Side-chain replacements in a minibinder against a HicA family toxin

The starting design is a 75-residue minibinder that lays its first strand alongside a strand of its target, with its first two helices meeting the neighbouring surface. The target is a HicA family toxin of a type II toxin-antitoxin system, from candidate phyla bacteria. None of these binders has been made or tested, so all structures and binding effects are predictions.

Target sequence: MPSHSDLPGDLSRRKLLRALSRIGFTISTVGGKGDHFKVTWPRTQKSVTVDGEMVRKDQLRYILKEIEMYSNGDVTWERIKREL

Starting design: SEEEERELNLDIEELLRMAARVLERILRAHGLSARRKDYYLTYTRDRGRNYFRVTSKGRNFYMAYRRGRVIPLPQ

Folding the sequences together gives this model.
């Protein structure tokens, strides 16, 4: 798990979704409005929700924890950071 | 390639907005509601190409981003 001190403060949803898409996550929304995004790792079919235009640091920590767990360790913060 | 790099750099949220315009036409053509609560839109990137699936009332419709536009795909 990345330490809390290693994360940026806030990260735009736009940048996070772009990075996850480049890594290979499936992105989905309800209704196409783009207010609520779900990112899915294809191999495990497990998903994390990304809401709001700005992902605050505490929310980001939670999302990264689940992404790493759901990808069986393949998608770490270091890998995501390189795609920002 | 240049084309692949340009497709990788596309704004996901803008692509989803483009897809929403196309899916509305598809849903109406099939007598289905285009209200945001009545369908589920997913997005997948495969080797730089962007694909979309719209699910409504158990039916699936597919679209892709090609040459600057989102277009319907054959069923």
């Amino acid at each position: 798990m990345p330490s809390h001190s290693d994360l940026p403060g806030d990260l735009s949803r736009r940048k996070l979704l772009r990075a996850l898409s480049r890594i290979g996550f499936t992105i989905s929304t309800v209704g196409g409005k783009g207010d609520h995004f779900k990112v899915t790792w294809p191999r495990t079919q497990k998903s994390v929700t990304v809401d709001g235009e700005m992902v605050r640091k505490d929310q980001l920590r939670y999302i990264l924890k689940e992404i790493e767990m759901y990808s069986n360790g393949d998608v770490t913060w270091e890998r995501i950071k390189r795609e920002l | 390639s240049e084309e692949e790099e340009r497709e990788l750099n596309l704004d996901i949220e803008e692509l989803l907005r483009m897809a929403a315009r196309v899916l509305e036409r598809i849903l109406r053509a099939h007598g289905l509601s285009a209200r945001r609560k009545d369908y589920y839109l997913t997005y997948t990137r495969d080797r730089g190409r962007n694909y979309f699936r719209v699910t409504s009332k158990g039916r699936n419709f597919y679209m892709a981003y090609r040459r600057g536009r989102v277009i319907p795909l054959p069923q």

Binder Leu41 and Tyr43 form backbone hydrogen bonds with target Thr29 and Ile27, pairing the strands. Binder Asn9, Asp11 and Glu13 meet Arg18, Arg14 and Arg13, respectively, on a target helix, while binder Glu13 and Leu16 rest against target Phe37. Each trial makes one replacement in the running best, initially this design, and is judged against it.

Trial 1 puts proline in place of Tyr43, which lies against target Ile27 and shares a backbone hydrogen bond with it. Predicted binding is reduced, and the variant cannot be placed reliably on the target. Proline lacks an amide hydrogen and restricts the backbone, so it probably disrupts the strand pairing.

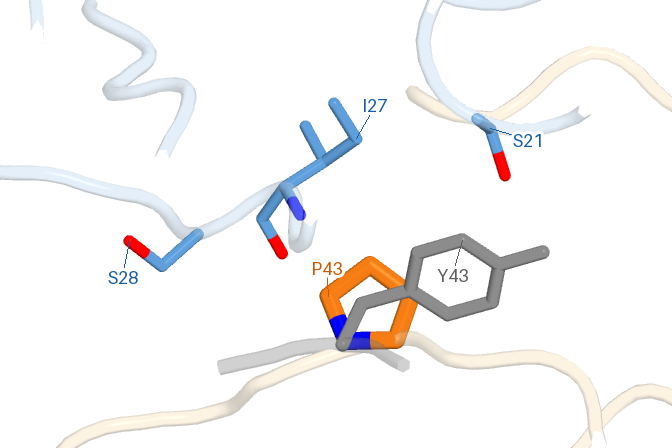
Proline (orange) in place of binder Tyr43 (gray), with target Ser21, Ile27 and Ser28 in blue. The close-ups each come from a single predicted structure, whose polar contacts are dashed; only those that persist from model to model count as bonds in the text.

Trial 2 has valine in place of Leu41, whose backbone pairs with target Thr29. Predicted binding is essentially unchanged, and leucine stays. Valine keeps the backbone bond. Elsewhere, gains such as a hydrogen bond from binder Thr42 to target Ser28 may offset losses such as the salt bridge from binder Asp11 to target Arg14.

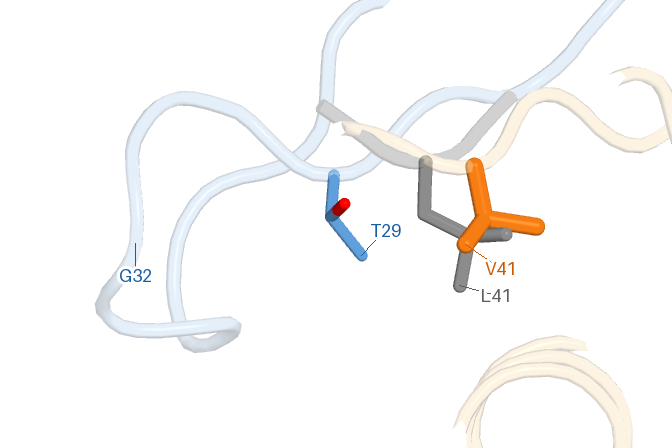
Valine in place of binder Leu41, with target Thr29 and Gly32.

Trial 3 sets glutamine in place of Ile12, a second-helix residue that only grazes target Leu17, Arg18, Ser21 and Ile27. The replacement is expected to reduce affinity. No dependable bound arrangement emerges, but a plausible reason is that a polar amide is poorly suited to the space beside the target's nonpolar Leu17 and Ile27.

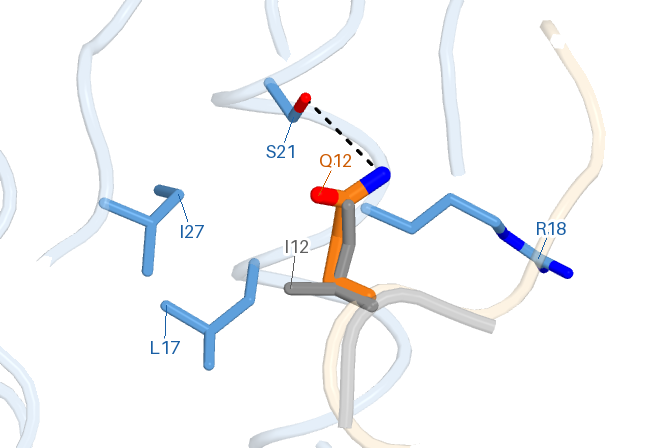
Glutamine in place of binder Ile12, with target Leu17, Arg18, Ser21 and Ile27.

In trial 4, alanine stands in place of Leu16, which reaches from the second helix to target Phe37. Predicted binding is reduced, and how the variant sits is uncertain. Alanine's lone methyl group is probably too short to cover the aromatic ring as leucine does.

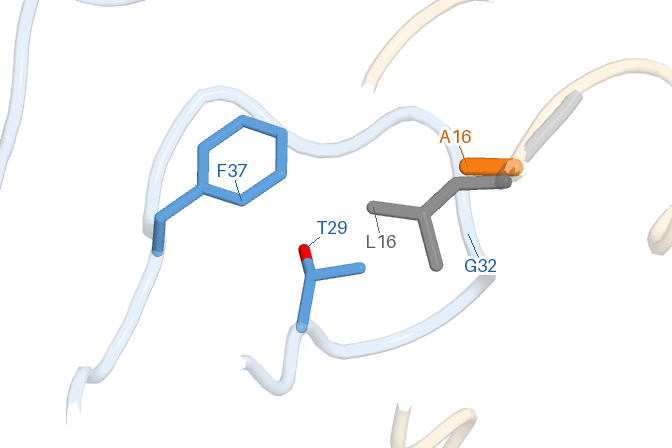
Alanine in place of binder Leu16, with target Thr29, Gly32 and Phe37.

Trial 5 puts glutamate in place of Asn9, a first-helix residue hydrogen-bonded to target Arg18. This leaves predicted binding about the same, so the starting design remains the running best. Glutamate only brushes target Arg18 and Arg22, while binder Thr44 gains contact with target Thr26. A negative charge near arginines seems to add little when no salt bridge forms.

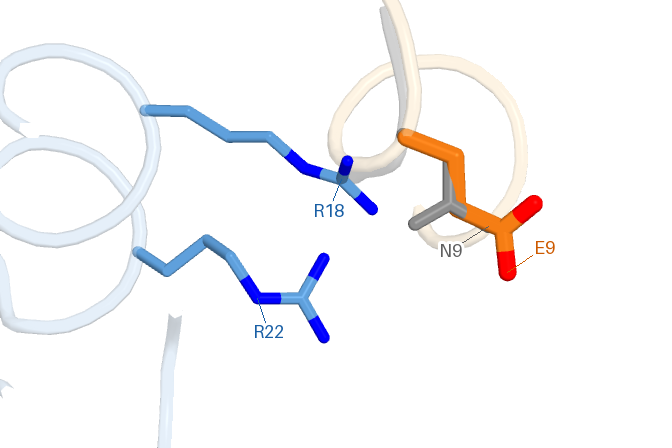
Glutamate in place of binder Asn9, with target Arg18 and Arg22.

Trial 6 has glutamate in place of Tyr40, a first-strand residue that hydrogen-bonds to target Ser28 and lies against Ser28, Thr29 and Val30. Predicted binding is greatly improved, and this variant becomes the running best. Glu40 still touches target Ser28 and forms a salt bridge with target Lys38, the likeliest source of the gain. Binder Thr42 also gains a hydrogen bond to target Ser28, and binder Leu16 and Tyr43 settle against target Thr29 and Ser21, respectively. Binder Asp11 loses its salt bridge to target Arg14, apparently an affordable price.

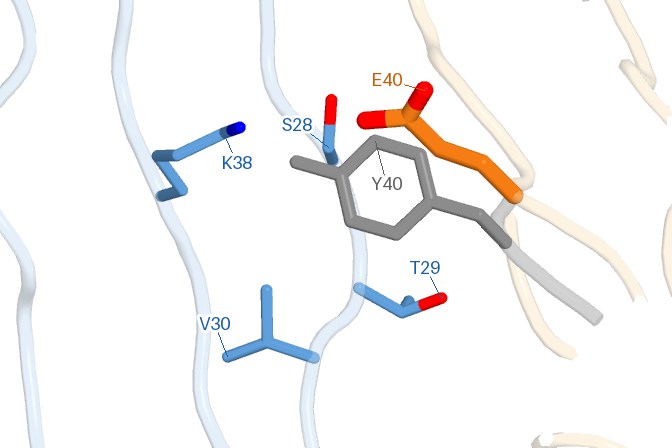
Glutamate in place of binder Tyr40, with target Ser28, Thr29, Val30 and Lys38.

Trial 7 puts valine in place of Leu41, the backbone partner of target Thr29, now with Glu40 beside it. Predicted binding is greatly reduced. The backbone bond survives, but binder Thr42 loses its hydrogen bond to target Ser28, and binder Arg45 leaves target Arg22. The same replacement is neutral in trial 2, so the strand may be more sensitive to side-chain shape once Glu40 is present. A result in one sequence need not transfer to another.

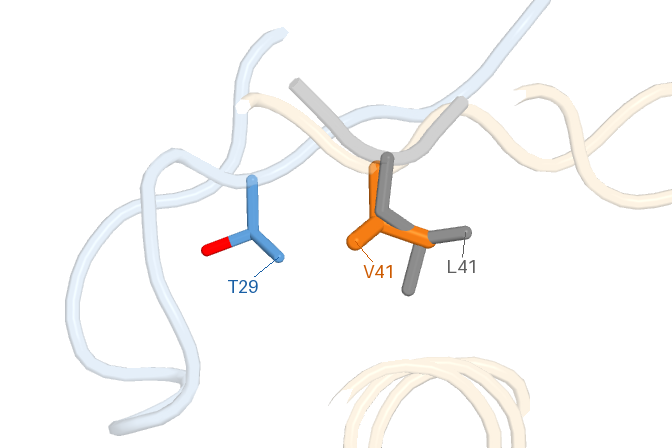
Valine in place of binder Leu41, with target Thr29.

In trial 8, aspartate goes in place of Asn9, which in the running best only skims target Arg18 and Arg22. Predicted binding is effectively unchanged, and asparagine is retained. Aspartate makes only slight contact with target Arg18, and the backbone of binder Leu8 loses a hydrogen bond to target Arg22. Like glutamate here, it forms no salt bridge, which may explain the lack of benefit.

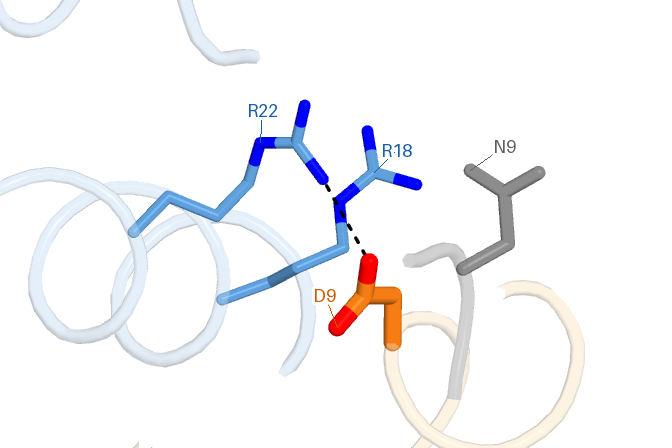
Aspartate in place of binder Asn9, with target Arg18 and Arg22.

Trial 9 sets glutamine in place of Leu41, again at the backbone pairing with target Thr29. This is expected to reduce affinity. The pairing persists, but binder Leu16, Arg36 and Arg45 lose contact with target Thr29, Lys33 and Arg22, respectively. Such scattered losses suggest that, alongside Glu40, leucine helps hold the binder in shape, though its direct contact does not explain the result.

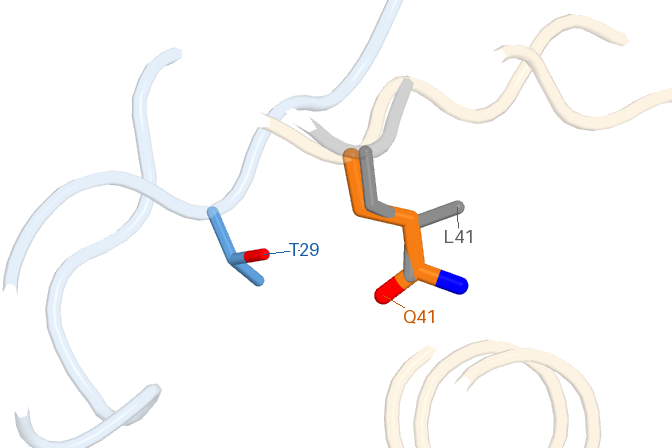
Glutamine in place of binder Leu41, with target Thr29.

Trial 10 has tryptophan in place of Leu16, which now nestles against target Thr29 and Phe37. Predicted binding is sharply reduced, and no trustworthy model of the complex results. The double ring is probably too bulky for this space. Together with the alanine variant, this suggests a site suited to a medium-sized nonpolar side chain.

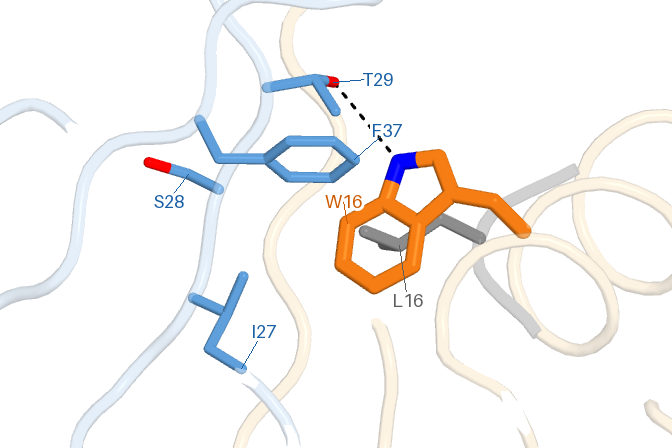
Tryptophan in place of binder Leu16, with target Ile27, Ser28, Thr29 and Phe37.

Trial 11 puts tryptophan in place of Glu13, a second-helix residue that forms a salt bridge with target Arg13 and leans on Arg13, Leu17 and Phe37. The replacement is expected to reduce affinity greatly. Tryptophan touches the same residues plus target Arg14, but cannot make the salt bridge. Binder Ile12 and Leu16 also lose contact with target Leu17 and Thr29. Lost charge and crowding probably outweigh the salt bridge that binder Asp11 regains with target Arg14.

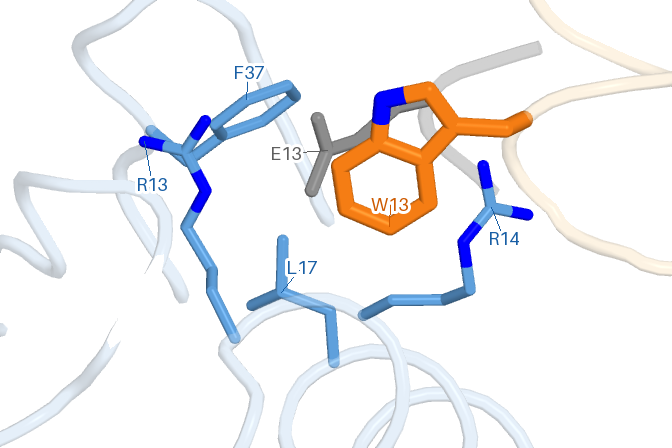
Tryptophan in place of binder Glu13, with target Arg13, Arg14, Leu17 and Phe37.

In trial 12, tyrosine stands in place of Asp11, which sits in the loop between the first two helices and touches target Arg14. Predicted binding is strongly reduced. Tyrosine reaches both Arg14 and Arg18 of the target, and other contacts appear, but binder Leu16, Arg36 and Arg45 part from target Thr29, Lys33 and Ser21. A small acidic residue may suit this positive patch even without a salt bridge, whereas a large ring may shift the binder.

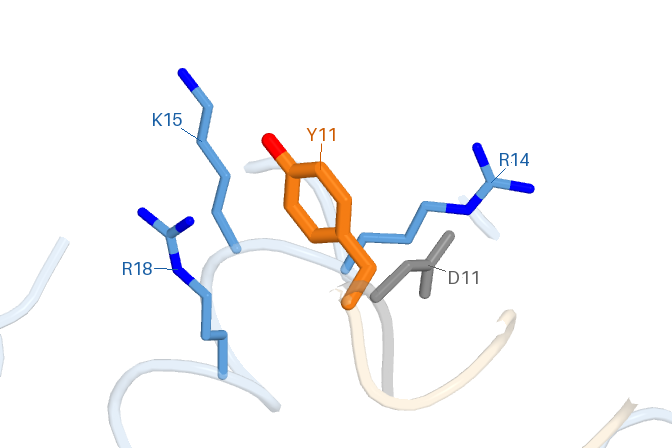
Tyrosine in place of binder Asp11, with target Arg14, Lys15 and Arg18.

Trial 13 sets valine in place of Ile12, which in the running best rests on target Leu17. Predicted binding is improved, and Val12 joins Glu40 in the running best. Valine keeps the contact with target Leu17 and adds one with Ile27. It is still nonpolar and branched but one carbon smaller, which probably lets the helix seat more snugly.

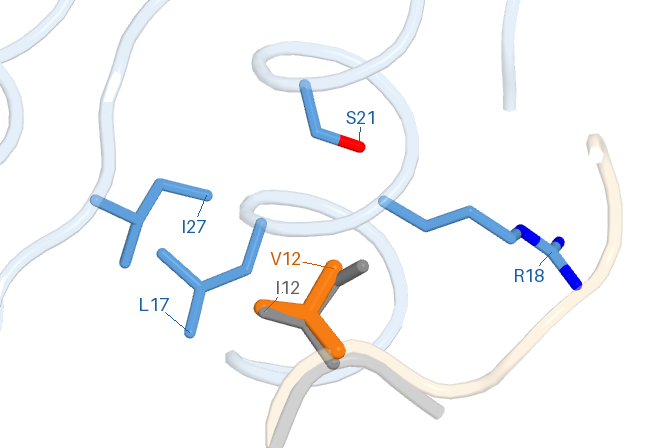
Valine in place of binder Ile12, with target Leu17, Arg18, Ser21 and Ile27.

Trial 14 has leucine in place of Tyr43, which covers target Ser21 and Ile27 and pairs with the backbone of Ile27. Predicted binding is about the same, so tyrosine stays. Leucine gives up the packing but keeps the backbone bond, while binder Glu5 gains a salt bridge to target Arg22, binder Asn9 hydrogen-bonds to target Arg18, and binder Arg17 comes near the like-charged target Arg14. Read beside the proline variant, this suggests that the backbone matters more here than the ring.

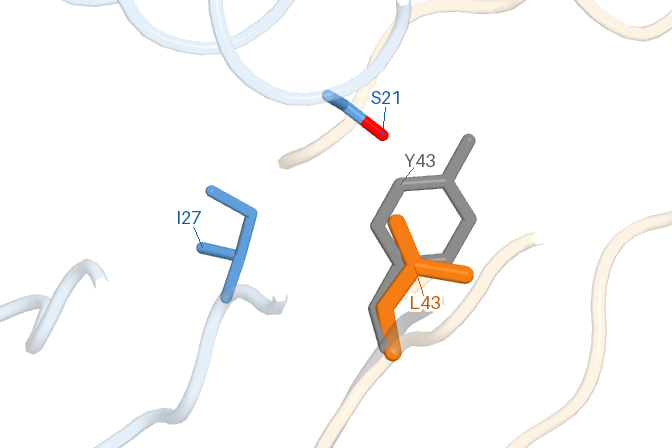
Leucine in place of binder Tyr43, with target Ser21 and Ile27.

Trial 15 puts arginine in place of Asp46, a first-strand residue with no lasting contact with the target. The charge reversal leaves predicted binding essentially unchanged and is not carried forward. Arginine finds no steady partner either, presumably because the position lies outside the interface.

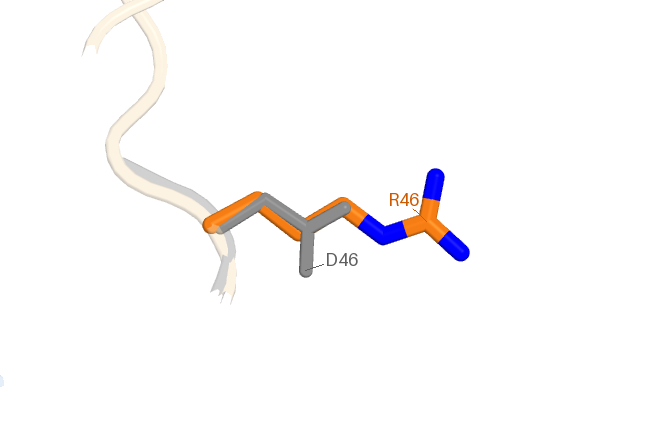
Arginine in place of binder Asp46, with no target residue near enough to show.

In trial 16, phenylalanine goes in place of Thr42, which hydrogen-bonds to target Ser28. Little change in affinity is expected, and threonine is kept. The ring lies on target Thr26 and Ser28, binder Glu40 picks up a hydrogen bond to Ser28, and binder Thr44 loses contact with Thr26. These exchanges appear roughly to cancel.

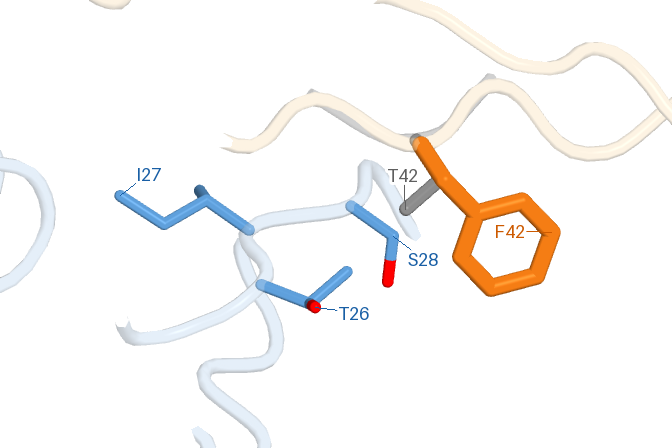
Phenylalanine in place of binder Thr42, with target Thr26, Ile27 and Ser28.

Trial 17 sets tryptophan in place of Glu13, now next to Val12. The glutamate still makes its salt bridge to target Arg13 and touches Leu17 and Phe37. Predicted binding is greatly reduced. Tryptophan again adds contact with target Arg14 and forfeits the salt bridge, and binder Val12 separates from target Leu17 and Ile27. A smaller neighbour apparently does not make up for the added bulk and lost charge.

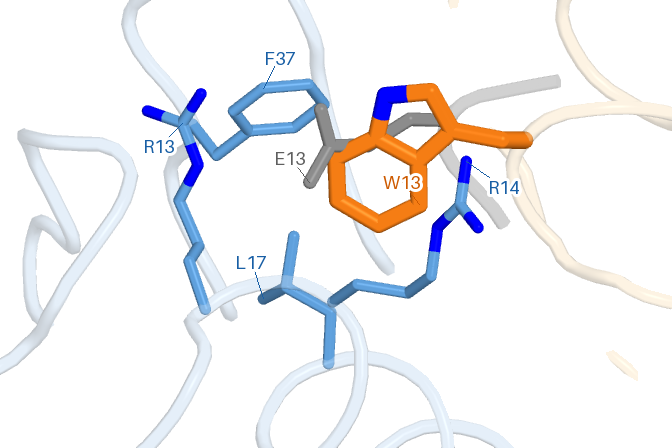
Tryptophan in place of binder Glu13, with target Arg13, Arg14, Leu17 and Phe37.

The best design overall carries glutamate in place of Tyr40 and valine in place of Ile12. Its predicted binding is greatly improved over the start, and its interface is modelled with confidence.

Final design: SEEEERELNLDVEELLRMAARVLERILRAHGLSARRKDYELTYTRDRGRNYFRVTSKGRNFYMAYRRGRVIPLPQ

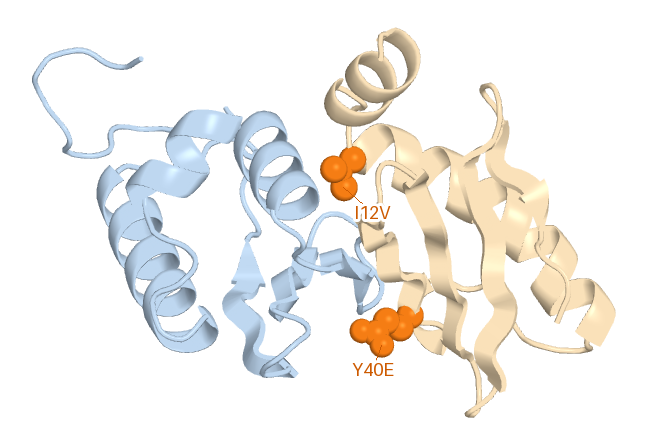
The final complex, with the target pale blue, the binder pale orange, and binder Val12 and Glu40 as orange spheres.

Against this target, the predictions favor a binder strand that pairs with target Thr29 and Ile27 through the backbone of positions 41 and 43. Position 43 accepts tyrosine or leucine, but proline is disfavored. With Glu40 present, position 41 prefers leucine to valine or glutamine.

Around that pairing, they favor acidic side chains that reach the target's basic ones: binder Glu40 at Lys38, Glu13 at Arg13, and Asp11 beside Arg14. The aromatic alternatives at these positions all fare much worse. They also favor modestly sized nonpolar residues on the second helix, with binder Val12 against target Leu17 and Ile27, and binder Leu16 against target Thr29 and Phe37. Binder positions 9, 42 and 46 tolerate the replacements tried. The helix is less forgiving, and there the predictions argue against a polar side chain at position 12 and a very small or very large one at position 16.